The binder covers a surface of strands, loops and a few helical residues on a resolvase/invertase-type recombinase catalytic domain-containing protein from Hyphomonadaceae. It is an antibody Fv, and both of its chains touch the target. All structures and binding outcomes described here are computed, and none has been measured.

Target sequence: MKSVNFCGQSGREFKFDRISPDSNWAAQQGIALFVAHTGFGWRIIRIVELDGRTDNVQPIWAWRDAQRYGARAVFFAQCDRILDRKTSIADLRSGLDPVCDTQRASRVA

Starting design: VH: QVQLQESGPGLVKPSQTLSLTCSFSGFPFKSSVIAVGWIRQPSGKGLEWLAYIDYSDEKGYNPSLKSRLTISKDTSKNQVSLKITSVTAADTAVYFCARAFQNIVDYWGQGTLVTVSS VL: DIQMTQSTSSLSASVGDRVTITCRASQRIYNMVAWYQQKPGKAVKLLIYYTSRLQSGVPSRFSGSGSGTDYTLTISSLQQEDFATYFCQQLLSSTTTFGQGTKLEIK

Folding the sequences together gives this model.
Amino acid sequence: MKSVNFCGQSGREFKFDRISPDSNWAAQQGIALFVAHTGFGWRIIRIVELDGRTDNVQPIWAWRDAQRYGARAVFFAQCDRILDRKTSIADLRSGLDPVCDTQRASRVA
Amino acid sequence: QVQLQESGPGLVKPSQTLSLTCSFSGFPFKSSVIAVGWIRQPSGKGLEWLAYIDYSDEKGYNPSLKSRLTISKDTSKNQVSLKITSVTAADTAVYFCARAFQNIVDYWGQGTLVTVSS
Amino acid sequence: DIQMTQSTSSLSASVGDRVTITCRASQRIYNMVAWYQQKPGKAVKLLIYYTSRLQSGVPSRFSGSGSGTDYTLTISSLQQEDFATYFCQQLLSSTTTFGQGTKLEIK
């Protein structure tokens, strides 16, 4: 799997791996980026926390919503500790300014 | 201050390879959220996207031109280069280097004219 | 490929006019559009991204709107320096494309 690097606001470098959107990616613990491959690189549509709980459907709804904005790929960085995930997401959110900023999908068309 | 400056040959003969270099400054080229790419504009015509490259060496090419395009970078020199092989008169255009943040092209160079003529 | 069509290639207006420039996509683009200003002898300038977000340093007389396939750039009170060519760009697909441009000329 090809990996890519993104920097947070702090300058911290985060390595993400591309994983299949059809896999059980939402059961992982870490940070997911929902991204589009565009004419000028990767556009970060949404940044979500993955807590590893299979009964948490919020990441799936967030993925569905992100696809409306062109998301076609999921980038994942493993992160088991909840405090580290939240700290890293705040840093990435500030540095990347994603198109959509909420983990919860707000509506269905 | 973000700056991008294109450098090219001005005149190229048909069938030769066109080489362009973009020298840039004023931003850190450290994250895949930043890309540098090329857009061209034939005289009196619209803008045509050509290619991009980012810090992670991810690349994209316009599919209609992909077989003739090669983009590369020299991060230590803050340079991005584009080669277009087998040029014809249809490749006569102003060539722009541009920076994008997360797909948004927010800074453009002034452009450099390349004429393909016998 | 997603085609972006600016049906008006040239538009005449006077200083102080409200001007609207339109752009239509060949399919839904989910507000993934940018607008640019091009003047002879100057670098192309980003005005608006994601339909309605104003780029830093761009005067507030510029605004954008639209949804689905139809998008507009509006200049609320045209200034002398606004006479230029304006392009839209779709930001959705991996093959990004531009409208053919609308030249705004002095009436």
């Amino acid at each position: 799997m090809k990996s890519v690097n993104f920097c947070g606001q702090s300058g911290r470098e985060f390595k993400f791996d591309r994983i299949s959107p059809d896999s059980n990616w939402a059961a992982q613990q870490g940070i997911a980026l929902f991204v589009a491959h565009t004419g000028f690189g990767w556009r970060i549509i949404r940044i979500v926390e993955l807590d590893g709980r299979t009964d948490n459907v919020q990441p799936i709804w967030a993925w569905r919503d992100a696809q409306r904005y062109g998301a076609r790929a999921v980038f994942f960085a493993q992160c088991d500790r909840i405090l580290d995930r939240k700290t890293s997401i705040a840093d990435l959110r500030s540095g990347l300014d994603p198109v959509c900023d909420t983990q919860r999908a707000s509506r269905v068309a | 201050q973000v700056q991008l400056q294109e450098s090219g040959p001005g005149l190229v003969k048909p069938s030769q390879t066109l080489s362009l270099t973009c020298s840039f400054s004023g931003f850190p080229f450290k994250s895949s959220v930043i890309a540098v790419g090329w857009i061209r504009q034939p005289s009196g015509k619209g803008l045509e996207w050509l290619a991009y490259i980012d810090y992670s060496d991810e690349k994209g090419y316009n599919p209609s031109l992909k077989s003739r395009l090669t983009i590369s970078k020299d991060t230590s020199k803050n340079q991005v280069s584009l080669k277009i092989t087998s040029v014809t008169a249809a490749d006569t255009a102003v060539y722009f280097c541009a920076r994008a943040f997360q797909n948004i092209v927010d800074y453009w160079g002034q452009g450099t004219l390349v004429t393909v003529s016998s | 490929d997603i085609q972006m069509t600016q049906s008006t290639s040239s538009l005449s207006a006077s200083v102080g006019d409200r001007v609207t420039i339109t752009c239509r996509a060949s399919q839904r683009i989910y507000n993934m559009v940018a607008w640019y200003q091009q003047k002879p002898g100057k670098a192309v300038k980003l005005l608006i991204y994601y339909t309605s977000r104003l780029q830093s340093g761009v005067p507030s007389r510029f605004s954008g709107s639209g949804s689905g396939t139809d998008y507009t750039l509006t200049i609320s009170s045209l200034q002398q320096e606004d006479f230029a060519t304006y392009f839209c760009q779709q930001l959705l697909s991996s093959t990004t494309t531009f409208g053919q441009g609308t030249k705004l000329e002095i009436k």

The prefixes H: and L: mark the binder's heavy and light chains, and residues without a prefix belong to the target. Numbering is sequential along each chain.

Step 1, L:Leu92Phe in CDR-L3, is predicted to stabilize the complex. The leucine rests against Tyr69, whereas the phenylalanine lies against Arg43 and hydrogen-bonds to it through the backbone. An aromatic ring can pair well with arginine, but the binder also shifts and rearranges its heavy-chain contacts around Asn5, Phe6 and Cys7, so the benefit may not be purely local. This variant becomes the working design.

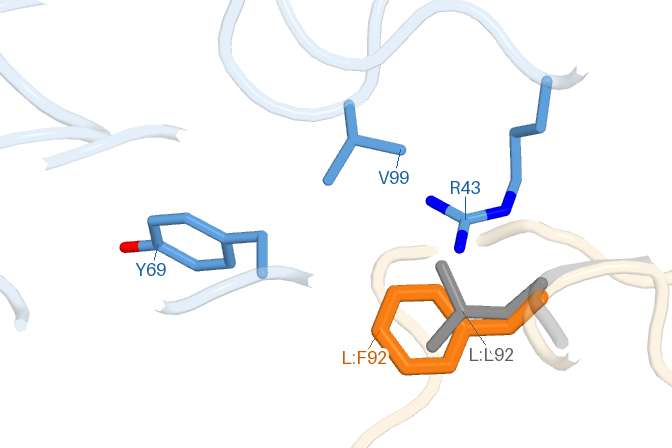
L:Leu92Phe near Arg43, Tyr69 and Val99, with the old side chain in gray, the new one in orange and target residues in blue. Each close-up shows one of several predicted models, with close polar atoms joined by dashes; a bond that most other predictions lack is treated as absent in the text.

In step 2, L:Tyr50Arg in CDR-L2 leaves predicted affinity about the same. Both side chains touch Asp97, and the arginine forms no salt bridge despite its complementary charge. L:Arg53 also loses a hydrogen bond to the Ser94 backbone. The working design keeps the tyrosine.

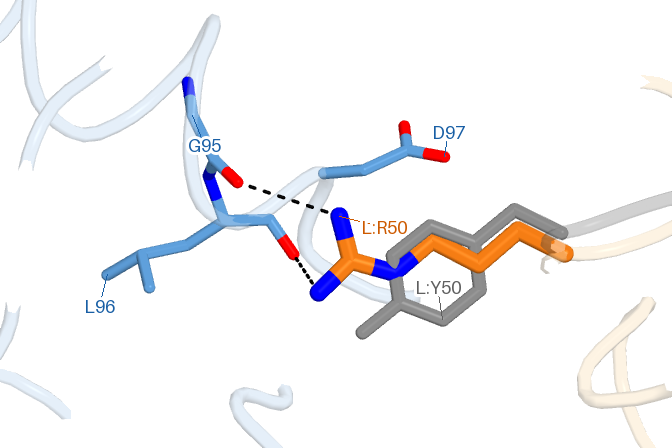
L:Tyr50Arg beside Gly95, Leu96 and Asp97.

Step 3, H:Tyr52Ile + H:Gln102Ile, gives a far poorer predicted binder. In CDR-H2, H:Tyr52 hydrogen-bonds to His37 and lies along the loop from Gly39 to Gly41. In CDR-H3, H:Gln102 touches Phe6 and bonds to the Cys7 backbone. Isoleucine side chains can supply neither bond, but the variant cannot be placed reliably on the target, and neither substitution can be blamed alone.

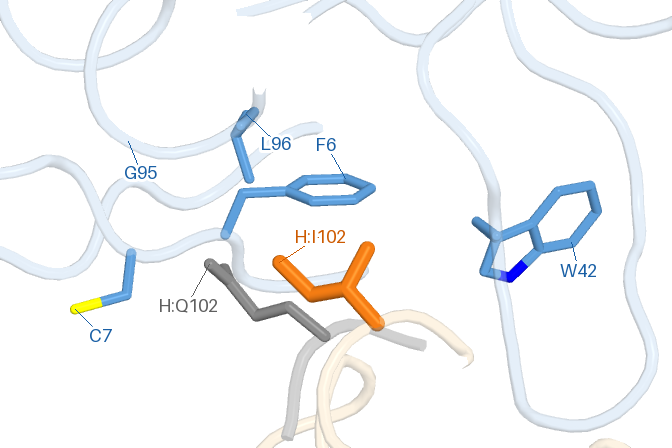
H:Gln102Ile overlaid on the earlier pose, near Phe6, Cys7 and Leu96.

With H:Gly37Pro + H:Tyr52Glu in step 4, predicted affinity decreases sharply. The CDR-H1 glycine only grazes Phe40, but proline could distort the backbone there, while glutamate puts a charge where the tyrosine ring covers the target loop. No dependable binding mode emerges, so both explanations are tentative.

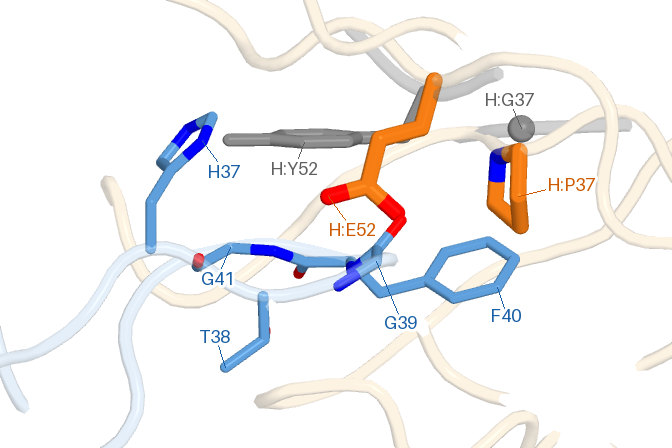
H:Gly37Pro + H:Tyr52Glu overlaid on the earlier pose, beside His37 through Gly41.

Step 5, H:Tyr52Ile + H:Gln102Tyr, is predicted to destabilize the complex severely. Again the binder's position is uncertain, and an aromatic replacement for H:Gln102 brings no rescue. Steps 3 to 5 all remove H:Tyr52, which suggests that its ring and hydroxyl matter, although none changes it alone.

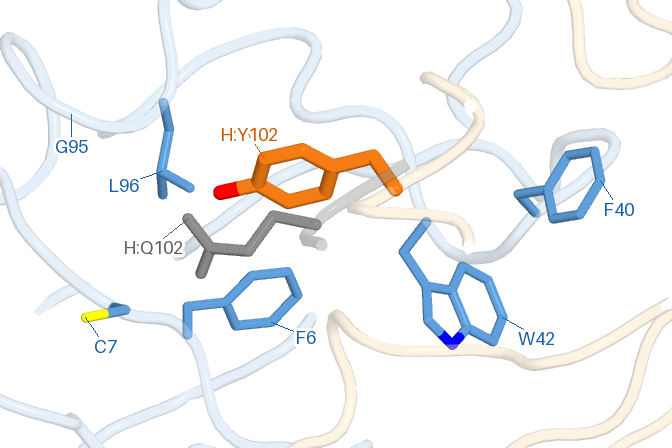
H:Gln102Tyr overlaid on the earlier pose, near Phe6, Cys7 and Trp42.

In step 6, H:Asn103Leu in CDR-H3 is predicted to diminish binding greatly. The asparagine hydrogen-bonds to Thr38, whereas leucine only presses against Thr38 and Phe40. The binder moves, and framework residue H:Trp49 loses its hydrogen bond to the Gly39 backbone. A bulky nonpolar group appears ill suited to this site.

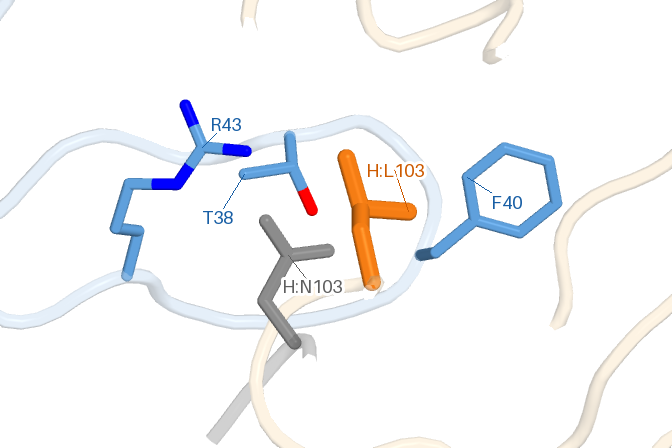
H:Asn103Leu with Thr38, Phe40 and Arg43.

Step 7, H:Val33Thr in CDR-H1, has little effect on predicted binding. The valine touches Asn5, Phe6 and Glu13; in a shifted pose, threonine instead meets Leu96 and hydrogen-bonds to the Cys7 backbone. CDR-H3 gives up contacts with Phe6 and Cys7, so gains and losses may cancel. The substitution is not kept.

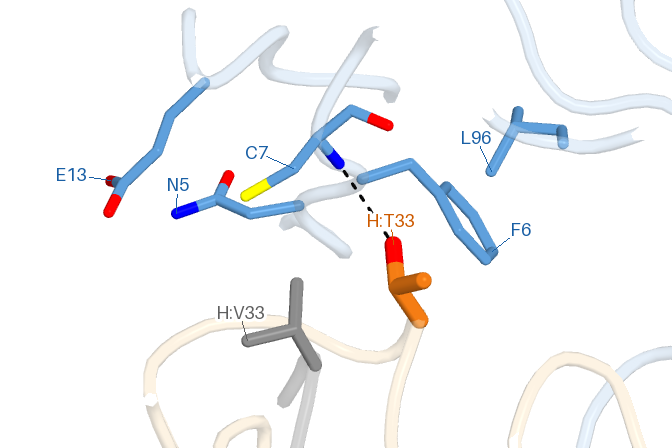
H:Val33Thr among Asn5, Phe6, Cys7, Glu13 and Leu96.

H:Gly60Thr in CDR-H2, step 8, yields a much poorer predicted binder. The glycine scarcely reaches His37, while threonine contacts Gly39 and bonds to its backbone. However, the pose changes, the bond from H:Trp49 to Gly39 disappears, and H:Ile39 leaves Phe40. The added side chain probably disturbs how the target loop sits against the framework.

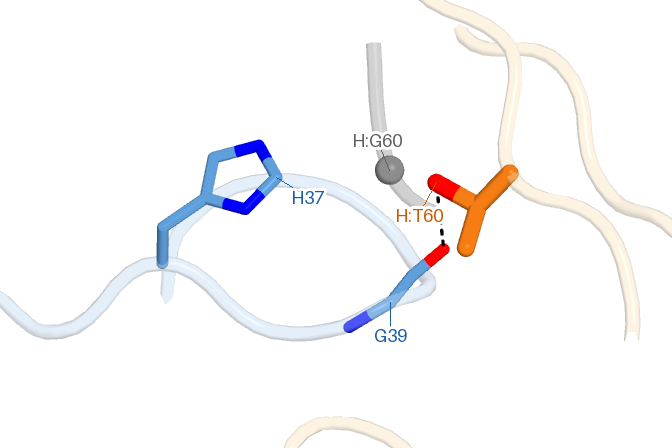
H:Gly60Thr next to His37 and Gly39.

In step 9, H:Ala100Thr in CDR-H3 is predicted to destabilize the complex. Both residues touch Phe40, but with threonine the binder shifts and loses the same two framework contacts as in step 8. There may be too little room beside Phe40 for a branched side chain. The working design still carries only L:Leu92Phe.

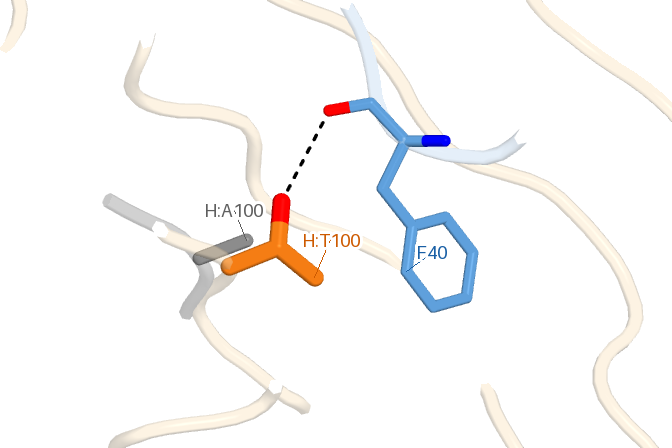
H:Ala100Thr beside Phe40.

Step 10 combines H:Val33Gln + L:Tyr50Arg, and predicted affinity increases. The glutamine keeps the valine's contact with Phe6, exchanges Asn5 and Glu13 for Cys7 and Leu96, and hydrogen-bonds to the Cys7 backbone. The arginine now forms a salt bridge with Asp97 and bonds to its backbone. Since L:Tyr50Arg alone is neutral in step 2, the glutamine seems necessary, either by itself or in cooperation with the arginine. Its length may let it span Phe6 and Leu96 in a way threonine does not. Both substitutions enter the working design.

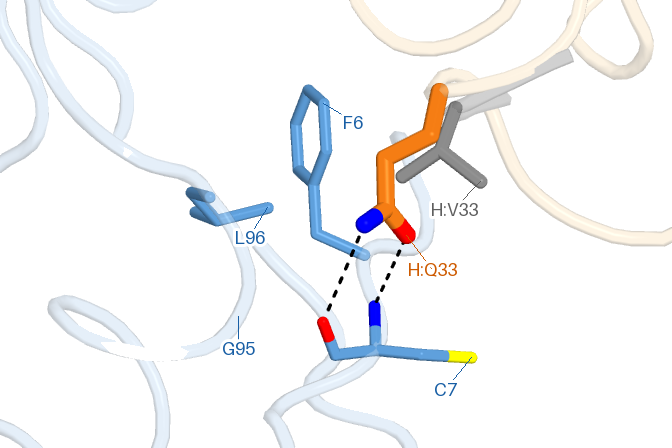
H:Val33Gln with Phe6, Cys7, Gly95 and Leu96.

Step 11, H:Ala100Ile, is predicted to diminish binding sharply. Isoleucine still touches Phe40, but H:Ala35 loses contact with that ring and H:Trp49 again loses its bond to Gly39. The penalty with both threonine and isoleucine supports the idea of a tight space that fits alanine.

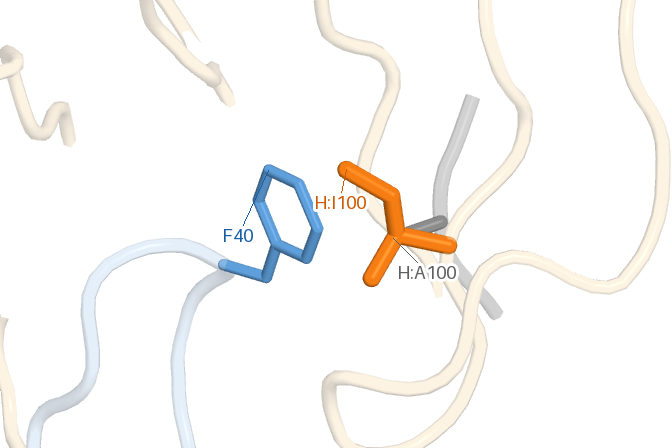
H:Ala100Ile beside Phe40.

With H:Asp57Trp in CDR-H2, step 12, predicted affinity is essentially unchanged. The aspartate's backbone hydrogen bond to Lys2 is lost, and the tryptophan merely brushes that residue. This position seems to contribute little, and the aspartate stays.

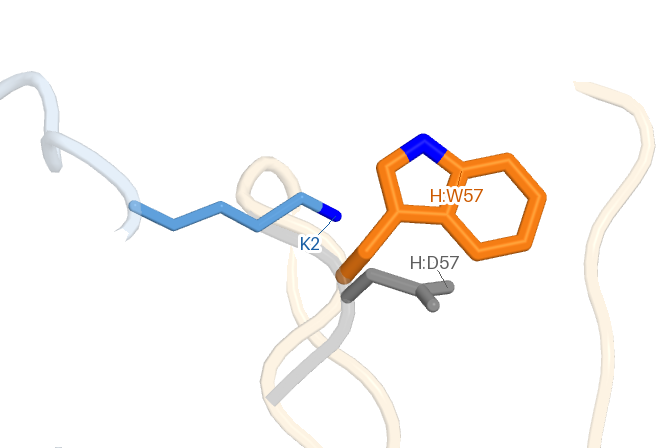
H:Asp57Trp near Lys2.

In step 13, H:Asn103Ser is predicted to boost binding. In the working design the asparagine hydrogen-bonds to both Thr38 and Arg43; serine touches both but bonds only to Arg43. Elsewhere, H:Ser31 gains contact with Asn5 and Phe6 and H:Gln102 bonds to the Trp42 backbone, although several other polar contacts lapse. Taken with the leucine result, this suggests that a small polar residue lets its neighbors settle more favorably. The serine is carried forward.

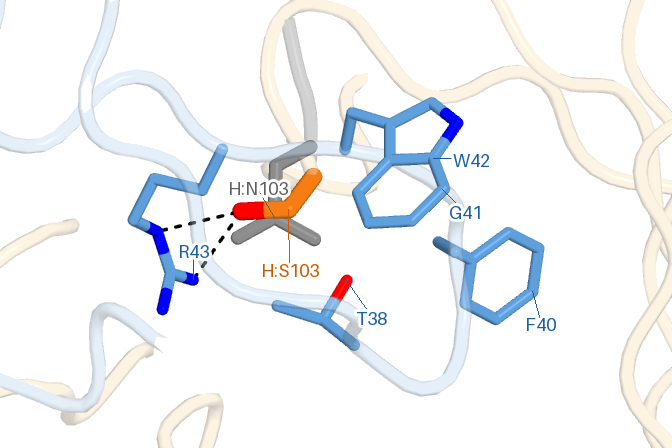
H:Asn103Ser near Thr38, Phe40, Trp42 and Arg43.

Step 14, H:Ser32Leu + L:Tyr30Ile, produces a far poorer predicted binder. In CDR-H1, the serine touches Phe6 and pairs backbone to backbone with Asn5. Leucine contacts Val4, Phe6 and Trp42 but loses that pairing, and its neighbors H:Ser31 and H:Gln33 lose contacts along the same target strand. In CDR-L1, isoleucine meets Tyr69, where the tyrosine meets Arg68. This step alone cannot separate the two effects, and neither substitution is kept.

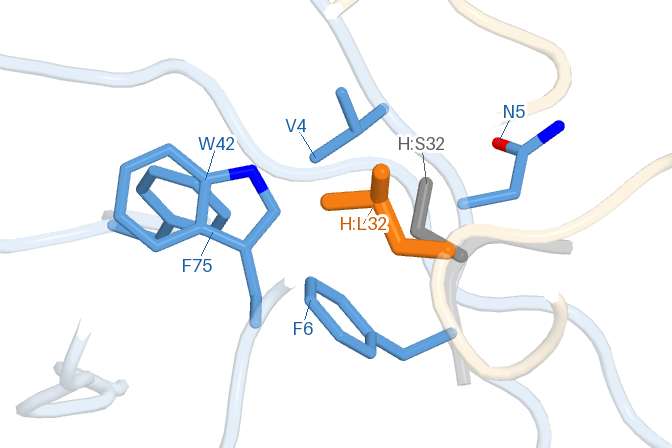
H:Ser32Leu among Val4, Asn5, Phe6 and Trp42.

Step 15, L:Tyr30Ile alone, leaves predicted binding about level and is not adopted. The contact again moves from Arg68 to Tyr69, at no evident cost. The loss in step 14 therefore probably stems from H:Ser32Leu, whose added hydrophobic contact seems not to compensate for disturbing the backbone pairing.

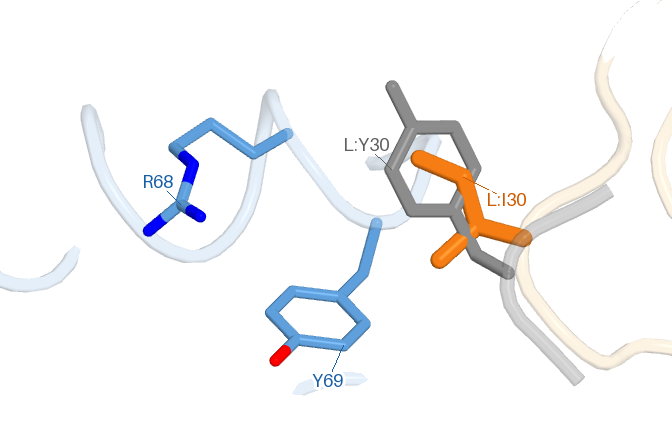
L:Tyr30Ile beside Arg68 and Tyr69.

The best design is the one from step 13, carrying H:Val33Gln + H:Asn103Ser + L:Tyr50Arg + L:Leu92Phe. It is a far better predicted binder than the starting design, and its interface is modelled with confidence.

Final design: VH: QVQLQESGPGLVKPSQTLSLTCSFSGFPFKSSQIAVGWIRQPSGKGLEWLAYIDYSDEKGYNPSLKSRLTISKDTSKNQVSLKITSVTAADTAVYFCARAFQSIVDYWGQGTLVTVSS VL: DIQMTQSTSSLSASVGDRVTITCRASQRIYNMVAWYQQKPGKAVKLLIYRTSRLQSGVPSRFSGSGSGTDYTLTISSLQQEDFATYFCQQLFSSTTTFGQGTKLEIK

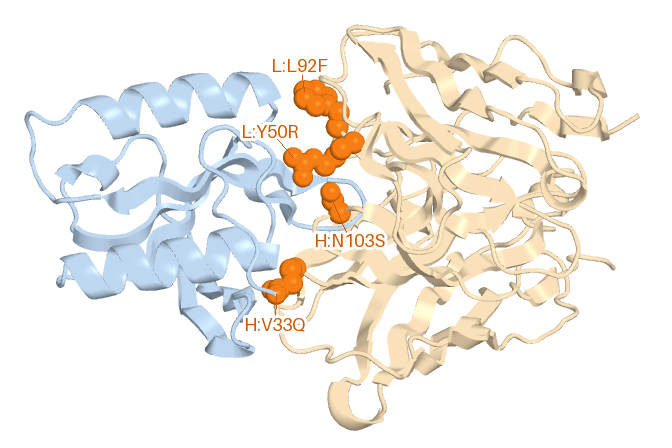
The final complex, with the target in pale blue, the binder in pale orange and the substituted side chains as orange spheres.

The predictions favor a binder that closely cradles the target loop at Gly39 and Phe40, with aromatic residues at H:Trp49 and H:Tyr52 and very small ones at H:Gly60 and H:Ala100. Along the strand from Asn5 to Cys7, they favor backbone pairing by the small H:Ser32 and a long polar side chain at H:Gln33. The latter is gained together with a positive charge at L:Arg50, facing Asp97. A small polar residue, H:Ser103, suits Thr38 and Arg43, and an aromatic ring suits L:Phe92, which ends up against Tyr69 and Gly70. H:Asp57 and L:Tyr30 each tolerate the one replacement tried.

The predictions argue against adding bulk beside the Phe40 loop, putting leucine in place of H:Ser32 or H:Ser103 and, on the evidence of paired substitutions, removing H:Tyr52. Loss of the hydrogen bond from H:Trp49 to Gly39 repeatedly accompanies weaker predicted binding, even when the substituted residue gains contacts of its own.